# Refining a nanobody against a Myxococcales aspartic protease

A serine sits in a glycine-rich strand on the surface of a clan AA aspartic protease from a Myxococcales bacterium. Its small neighbors leave the backbone accessible, and charged side chains and helical leucines lie close by. This is the site our nanobody addresses. All structures and binding outcomes described here come from computation, and none has been measured.

Target sequence, possibly one domain of the protein: MKRFATSFDPDGELIVVEGRIAGPRGSSGGRLVLDTGAAMTTITPELAELLGYSAREGLRRTRVHTALGSEEGYLLEVAELMALGTVLQRFRVHVFDLGYDDIDGLVGLSFLRRLNYEIRSAEYRVLVEPVARATA

Starting nanobody: QVQLVESGGGLVQAGGSLRLSCAASGFTVSSYNMAWYRQAPGKEREWVAAIRDIGGATKYADSVKGRFTISRDNAKNTVYLQMNSLKPEDTAVYYCYVWKGKKYWGQGTQVTVSA

Here is the predicted structure of the unmutated complex.
């Protein structure tokens, strides 16, 4: 099978990929940092609210550990998250403020463990092997 | 074929205003997140403003908040950046951006703000 590939900005400080997140009001694209140091995949409270979620709809309040440290937020099940050529339904994310104006979330290990991927630094690309179950 | 064509750049005195336009073809601007980026000489390209597909919600970089306004005209399939109270540090090439299966950039429009 052909690998999925996406490019990232050679001038950027972070590896940013484009994703799509769905909720009760519809779906929105999002700029997501690829973060192998984050245990949970995360979206911002602003994006969650735009999609029609609220903290009341969260599964529980949590403290979440990322590469940036420990943050308080809440655990939320989103209807759909697409990133890196993979679509996951009813996927759990942490919701907390990341402190970046142009970033909507992180793709953490909760998502990434579903994939085999390579970061091709000299080519400014991420290569991902297709996950057969993800296309079903 | 996705195309983004920026226009409206130019030379303007500090404190002045310009409106940039990004005429889009090959897709509907209201169905995608649209953004403006800028790149000054010797600096990395930086995000300036975005308008979301969902609800048309807007977001701005701190350096331009309160001075710049992103908007769209769905009938003309065009995204705008209204730039007020311009400063010399706003001098840059401004790029329109969309992700639709891959990243698309316009060719850019130069904005020069003189002291």
């Amino acid at each position: 099978m052909k690998r999925f590939a996406t490019s990232f900005d050679p001038d950027g400080e972070l590896i940013v990929v484009e994703g799509r997140i769905a909720g009760p009001r519809g779906s929105s694209g999002g700029r997501l940092v690829l973060d192998t140091g984050a245990a949970m995949t995360t979206i911002t409270p602003e994006l969650a609210e735009l999609l029609g979620y609220s903290a009341r709809e969260g599964l529980r309040r949590t403290r979440v550990h990322t590469a940036l440290g420990s943050e308080e937020g809440y655990l939320l099940e989103v209807a759909e998250l697409m990133a890196l050529g993979t679509v996951l339904q009813r996927f759990r994310v942490h919701v907390f403020d990341l402190g970046y104006d142009d970033i909507d979330g992180l793709v953490g290990l909760s998502f990434l463990r579903r994939l085999n991927y390579e970061i091709r630094s000299a080519e400014y690309r991420v290569l991902v092997e297709p996950v057969a179950r993800a296309t079903a | 074929q996705v195309q983004l064509v920026e226009s409206g750049g130019g030379l303007v005195q500090a404190g002045g205003s310009l409106r940039l336009s990004c005429a889009a073809s090959g897709f509907t601007v209201s169905s995608y997140n649209m953004a403006w980026y800028r790149q000054a000489p010797g600096k990395e390209r930086e995000w300036v403003a975005a308008i979301r597909d969902i609800g048309g919600a807007t977001k701005y970089a701190d350096s331009v908040k309160g001075r710049f306004t992103i908007s769209r005209d769905n009938a003309k399939n065009t995204v705008y950046l209204q730039m007020n109270s311009l400063k010399p540090e706003d001098t840059a090439v401004y790029y329109c951006y969309v992700w639709k299966g891959k990243k698309y950039w316009g060719q850019g429009t130069q904005v020069t703000v003189s002291a």

Residues are numbered sequentially along each chain, without an antibody numbering scheme. The serine is target S28, and the nanobody's CDR2 loop lies against it. Each step makes one or more replacements in the parent sequence, meaning the best design so far.

## 1. W99Y

Nanobody W99, in CDR3, rests against target E18. Tyrosine offers a smaller ring tipped with a hydroxyl.

The variant is a poorer predicted binder, so the parent sequence stays. No reliable binding pose emerges, which leaves the cause open. The new hydroxyl may lack a suitable partner here.

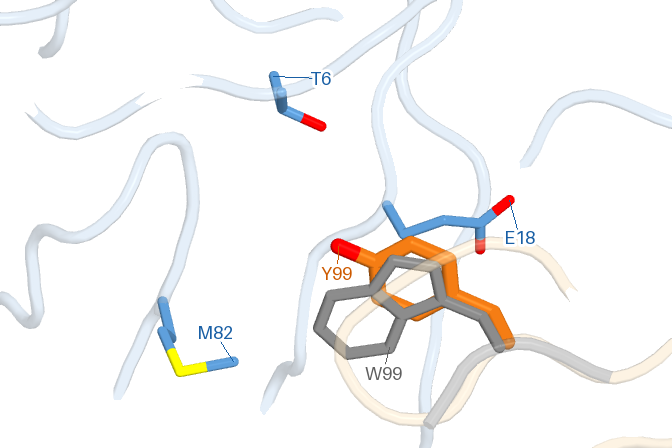
W99Y laid onto the parent pose, with the old side chain in gray, the new one in orange and target T6, E18 and M82 in blue. Dashes in these pictures mark polar contacts in a single prediction; the text counts only contacts that most of the models share.

## 2. K59N

In CDR2, K59 lies along target D101 and hydrogen-bonds to its backbone. Asparagine can also donate hydrogen bonds, but is shorter and neutral.

This replacement gives a poorer predicted binder with an uncertain placement, and K59 is kept. Lysine's reach probably matters, and its charge may suit the acidic loop containing target D101 and D102.

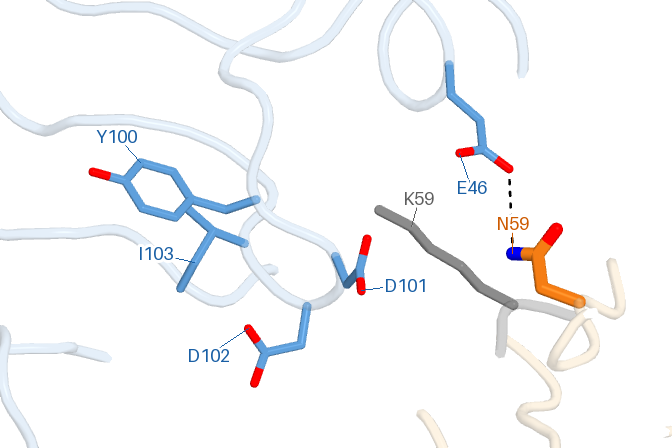
K59N near target Y100, D101 and D102.

## 3. R52Q

R52, also in CDR2, hydrogen-bonds to target S28 and the backbone of G29, and forms a salt bridge with target D104. Glutamine keeps a polar tip without the charge.

The result is a poorer predicted binder, with no dependable pose, and is set aside. Arginine's broad guanidinium group can serve several partners at once, which an amide probably cannot match.

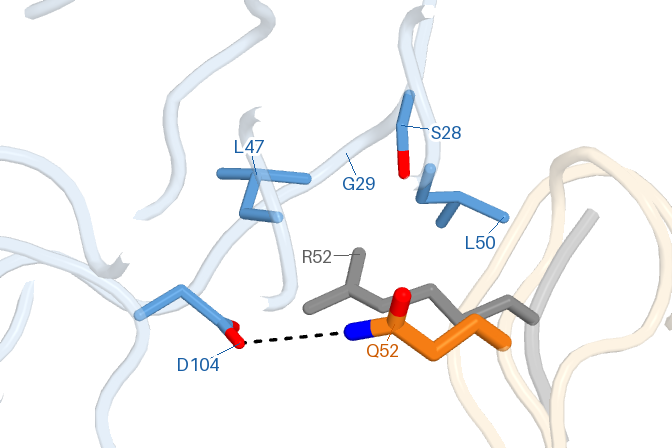
R52Q with target S28, G29 and D104.

## 4. N33K, R52N and Y97R

N33 in CDR1 hydrogen-bonds to the backbone of target G29, R52 links target S28, G29 and D104, and Y97 in CDR3 grazes target R31. They become lysine, asparagine and arginine, respectively.

Together these make a poorer predicted binder that cannot be placed with confidence, and none is kept. Losing the salt bridge could contribute, as could putting a positive charge near target R31, but the effects cannot be separated.

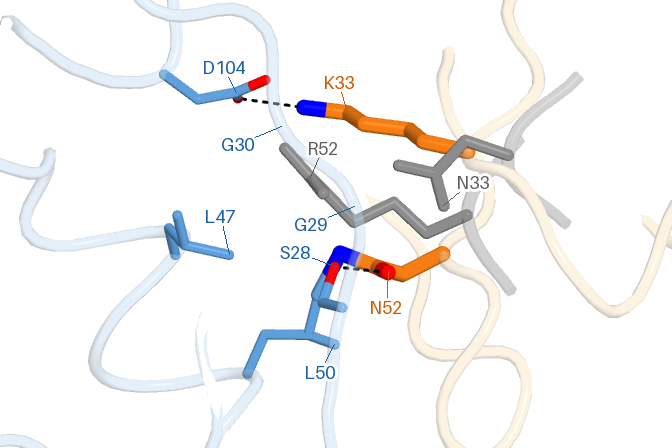
R52N and N33K beside target S28, G29, G30 and D104.

## 5. R52E

Glutamate now reverses the charge at position 52, where arginine pairs with target D104 and bonds to S28 and G29.

The variant is a poorer predicted binder and has no trustworthy pose, so R52 remains. Two carboxylates facing each other would be expected to repel. Since neutral glutamine also loses ground, the absence of arginine may be explanation enough.

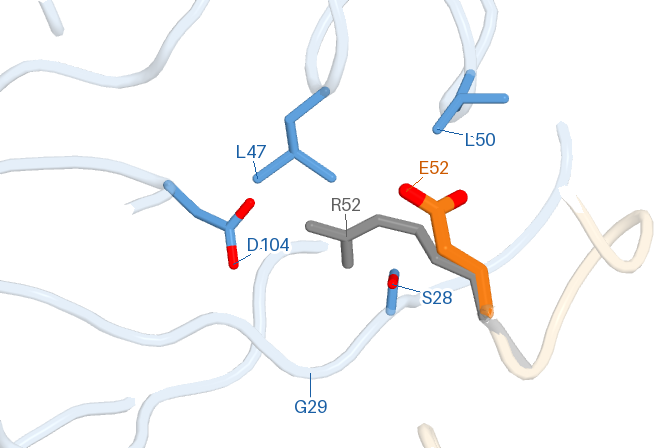
R52E laid onto the parent pose near target S28, G29 and D104.

## 6. I54L

I54 in CDR2 sits against target R25, G26 and S28. Leucine has the same size and nonpolar character, but branches one carbon farther from the backbone.

This is a better predicted binder, and it becomes the parent sequence. L54 keeps those contacts and adds target S27, L50 and L51. Nanobody R52 also settles against target L50, while nanobody A57 loses its packing there. The shifted branch appears to let one side chain span both the strand and the helical leucines, covering more nonpolar surface.

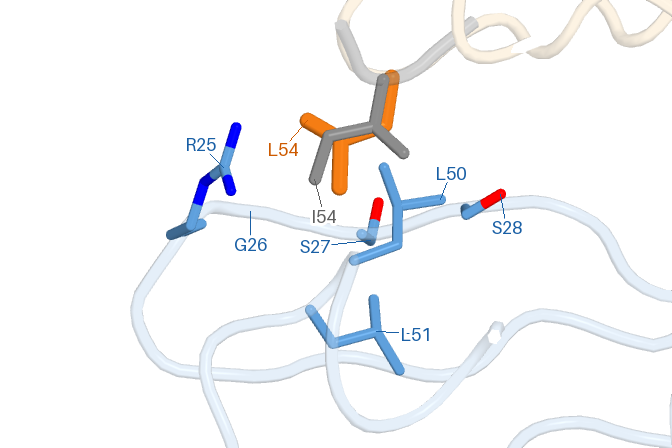
I54L among target R25, G26, S27, S28, L50 and L51.

## 7. L54S

L54 touches the target from R25 to S28, along with L50 and L51. Serine puts a small polar group in its place.

A far poorer predicted binder results, with no convincing pose, and leucine stays. Serine is probably too short and too polar to cover the target's leucines.

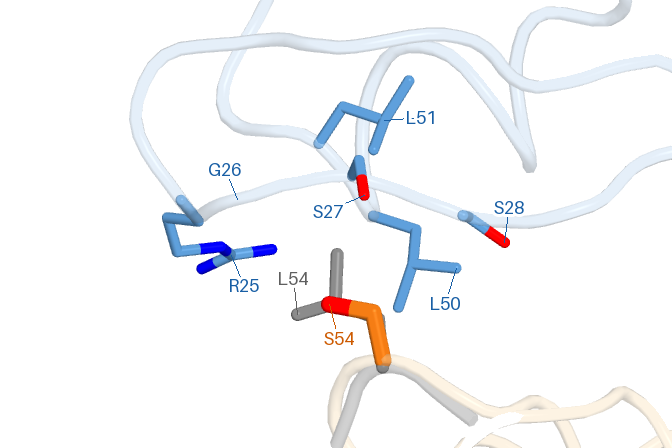
L54S with target R25 through S28, L50 and L51.

## 8. M34I, W99F and K103N

M34 in CDR1 has no consistent contact with the target. In CDR3, W99 rests on target E18 and K103 on target D9. They are replaced by isoleucine, phenylalanine and asparagine, respectively.

The combination is a far better predicted binder, and all three replacements enter the parent sequence. I34 still has no lasting target contact, F99 retains the packing on E18, and N103 brushes target S7, F8, D9 and R31. Elsewhere, nanobody D53 gains packing on target S28, L54 slips off target S27, and framework E44 approaches the like-charged target E13.

These contacts do not readily explain so large a gain, and no single replacement can be credited. Still, phenylalanine is tolerated here, which suggests that the trouble with tyrosine in step 1 was more its hydroxyl than its size.

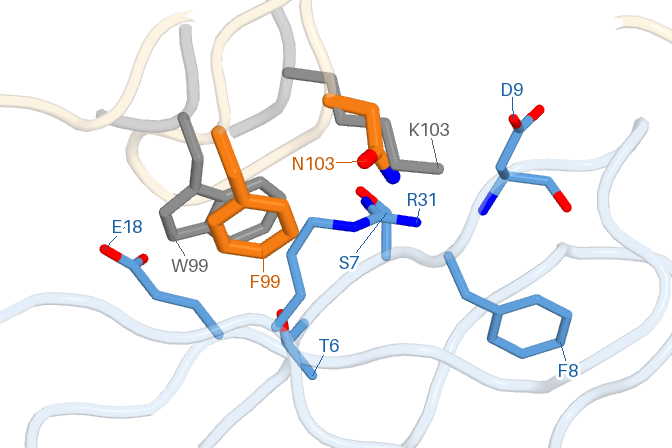
W99F and K103N facing target S7, F8, D9, E18 and R31.

## 9. K59W and K102N

K59, which bonds to the backbone of target D101, becomes tryptophan. K102, a CDR3 residue only lightly touching target S7, becomes asparagine.

The pair yields a far poorer predicted binder without a settled pose, and is dropped. Two positive charges disappear together. Step 2 makes position 59 the likelier cause, since a rigid ring is unlikely to reproduce lysine's backbone bond.

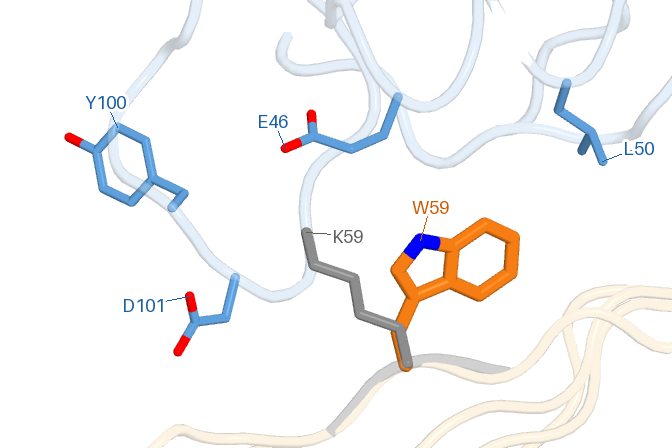
K59W laid onto the parent pose near target E46, Y100 and D101.

## 10. L54D, A57G and Y97A

In the parent sequence, L54 contacts target G26, S28, L50 and L51, and A57 in CDR2 just reaches target L50. Y97 now lies against target R31 and hydrogen-bonds to it. The replacements are aspartate, glycine and alanine.

This variant is a far poorer predicted binder, its placement is unresolved, and it is not kept. Each replacement removes nonpolar surface. Putting a charge against the target's leucines is plausibly costly, in line with step 7, though the lost tyrosine could also matter.

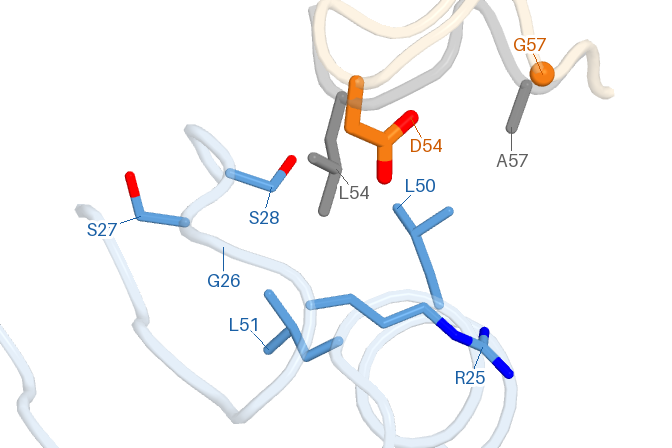
L54D and A57G laid onto the parent pose beside target G26, S28, L50 and L51.

## 11. R52N and Y97W

Asparagine replaces R52, the partner of target S28, G29 and D104. Tryptophan replaces Y97, the partner of target R31.

The outcome is a far poorer predicted binder with no reliable pose, so both parent residues stay. Asparagine cannot form the salt bridge and tryptophan lacks tyrosine's hydroxyl. Either loss could contribute.

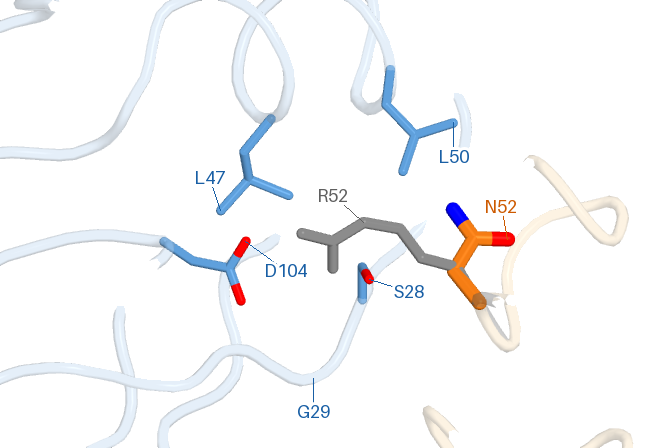
R52N laid onto the parent pose with target S28, G29 and D104.

## 12. D53N, K59R and K102E

D53 in CDR2 forms a salt bridge with target R20, packs against and bonds to S28, and bonds to the G29 backbone. It becomes asparagine. K59, on target D101, becomes arginine, and K102, at the edge of target S7, becomes glutamate.

These replacements produce a far poorer predicted binder, again without a clear pose, and are discarded. Two of them look conservative, yet asparagine gives up the charge that pairs with R20, and arginine presents a much broader tip than lysine. Their separate costs are unknown.

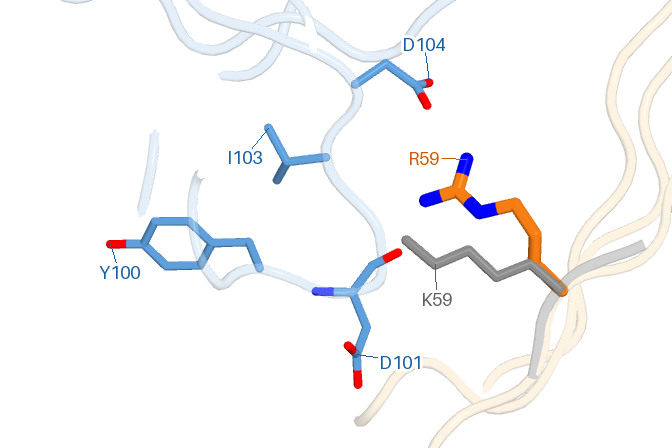
K59R laid onto the parent pose near target Y100, D101, I103 and D104.

## 13. L54F and K59F

Phenylalanine replaces both L54, which spans the target's strand and leucines, and K59, which bonds to the backbone of target D101.

The design is a far poorer predicted binder and cannot be confidently positioned. The parent sequence stands. Phenylalanine has no side-chain donor to offer at position 59, and may be too bulky at 54, although that is not tested alone.

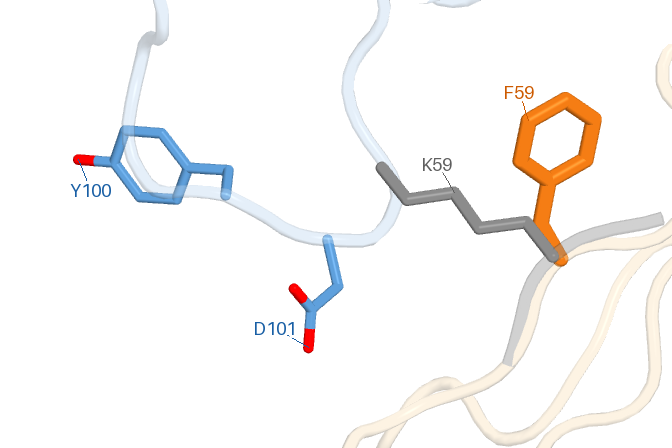
K59F laid onto the parent pose beside target Y100 and D101.

## 14. D53L and F99M

D53 gives up its carboxylate, which engages target R20, S28 and G29, for a leucine side chain. F99, against target E18, becomes flexible methionine.

Here too the variant is a far poorer predicted binder with an uncertain pose, and is not carried forward. Leucine would probably leave polar target groups covered but unpaired. Methionine's share is unclear.

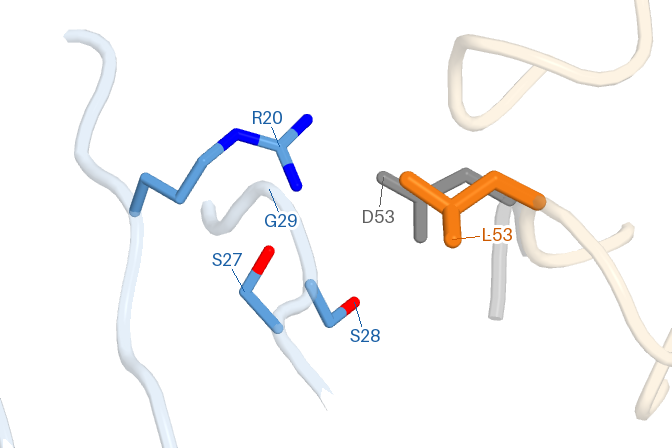
D53L laid onto the parent pose with target R20, S27, S28 and G29.

## 15. D53S

D53, the partner of target R20, S28 and G29, is now replaced alone. Serine can hydrogen-bond but is shorter and uncharged.

This one replacement makes a far poorer predicted binder, with no dependable pose, so aspartate stays. Polarity alone seems insufficient. Asparagine, leucine and serine all lack the negative charge, pointing to the salt bridge with R20 as a likely requirement.

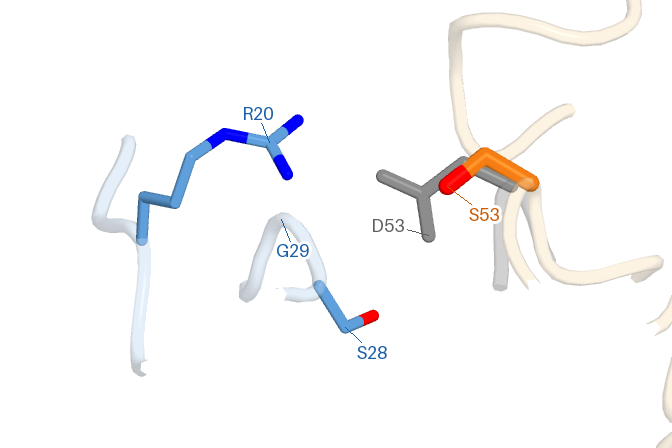
D53S laid onto the parent pose near target R20, S28 and G29.

## 16. R52F, A57V and K100V

Phenylalanine replaces R52 and its links to target S28, G29 and D104. Valines replace A57, which skims target L50, and K100 in CDR3, which skims target E18.

The variant is a far poorer predicted binder and lacks a convincing pose, leaving the parent sequence unchanged. Earlier steps cast suspicion on R52F, because an aromatic ring supplies neither arginine's charge nor its hydrogen bonds.

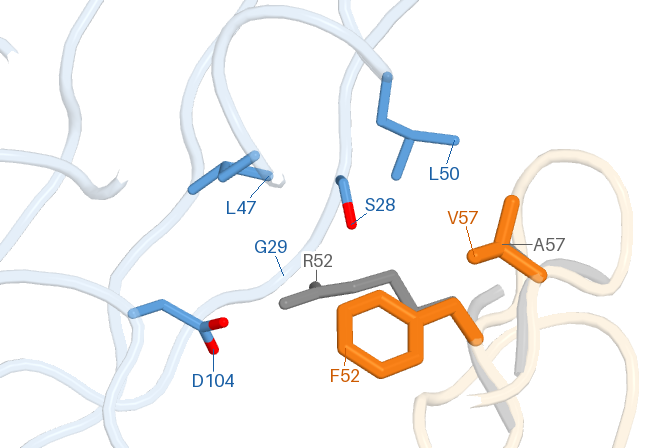
R52F and A57V laid onto the parent pose with target S28, G29, L50 and D104.

## 17. A57V and K100V

The same two valines are introduced with R52 in place. A57 and K100 make only glancing contact with target L50 and E18, respectively.

This time the design is a better predicted binder, and both replacements are kept. V57 packs against target L50, while V100 has no persistent target contact. Nanobody L54 loses its contact with target L51, and nanobody G101 loses a backbone hydrogen bond to target E18.

Fuller coverage of L50 is a plausible reason for the gain, though the valines are not tested separately. The comparison with step 16 does isolate R52F as the damaging replacement there.

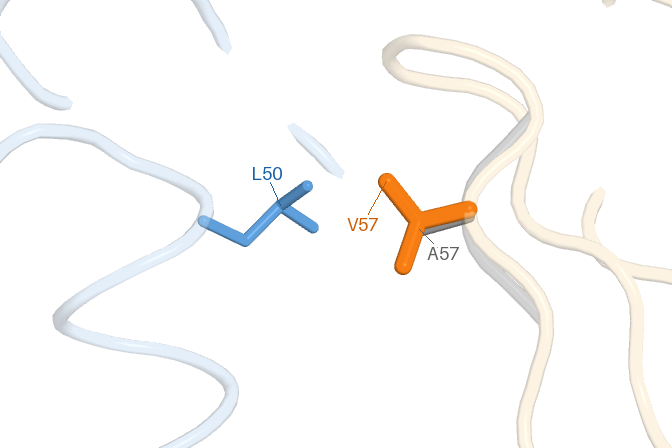
A57V beside target L50.

## The resulting design

The best design comes from step 17 and carries M34I, I54L, A57V, W99F, K100V and K103N. It is a far better predicted binder than the starting nanobody, and its interface is modelled with confidence.

Final nanobody: QVQLVESGGGLVQAGGSLRLSCAASGFTVSSYNIAWYRQAPGKEREWVAAIRDLGGVTKYADSVKGRFTISRDNAKNTVYLQMNSLKPEDTAVYYCYVFVGKNYWGQGTQVTVSA

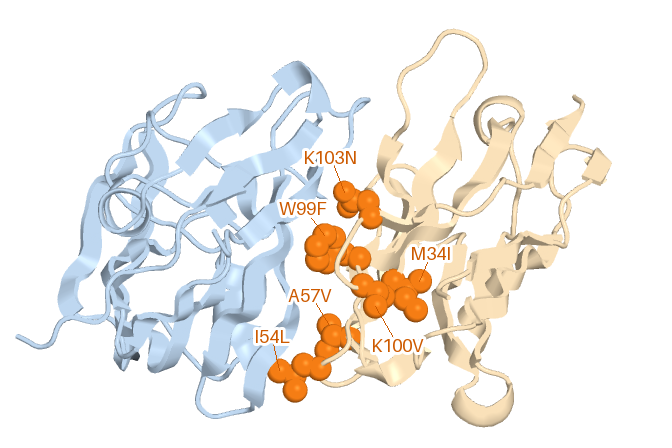
The whole final complex, with the target in pale blue, the nanobody in pale orange and side chains that differ from the start as orange spheres.

## What this target wants from a binder

The predictions favor an oppositely charged pair in CDR2. R52 pairs with target D104, D53 pairs with target R20, and both hydrogen-bond to target S28 and the G29 backbone. Lysine is favored at binder position 59, where it reaches the backbone of target D101.

Next to this polar core, the predictions favor aliphatic side chains against target L50: leucine at binder position 54 and, on less direct evidence, valine at 57. In CDR3 they support phenylalanine at 99 against target E18 and tyrosine at 97 bonding to target R31, though neither is isolated by a single replacement.

Other modelled contacts complete the interface. Nanobody N33 bonds to the backbone of target G29. In the framework, Y37 bonds to target D102, W47 lies against target D101 and D102, and R45 forms salt bridges with target D9 and D11. These framework positions are untested.

The predictions argue against removing the charge at binder positions 52, 53 or 59, putting a small polar or acidic residue at 54, or using tyrosine at 99. They favor keeping the charged network intact and refining the nonpolar fit around it.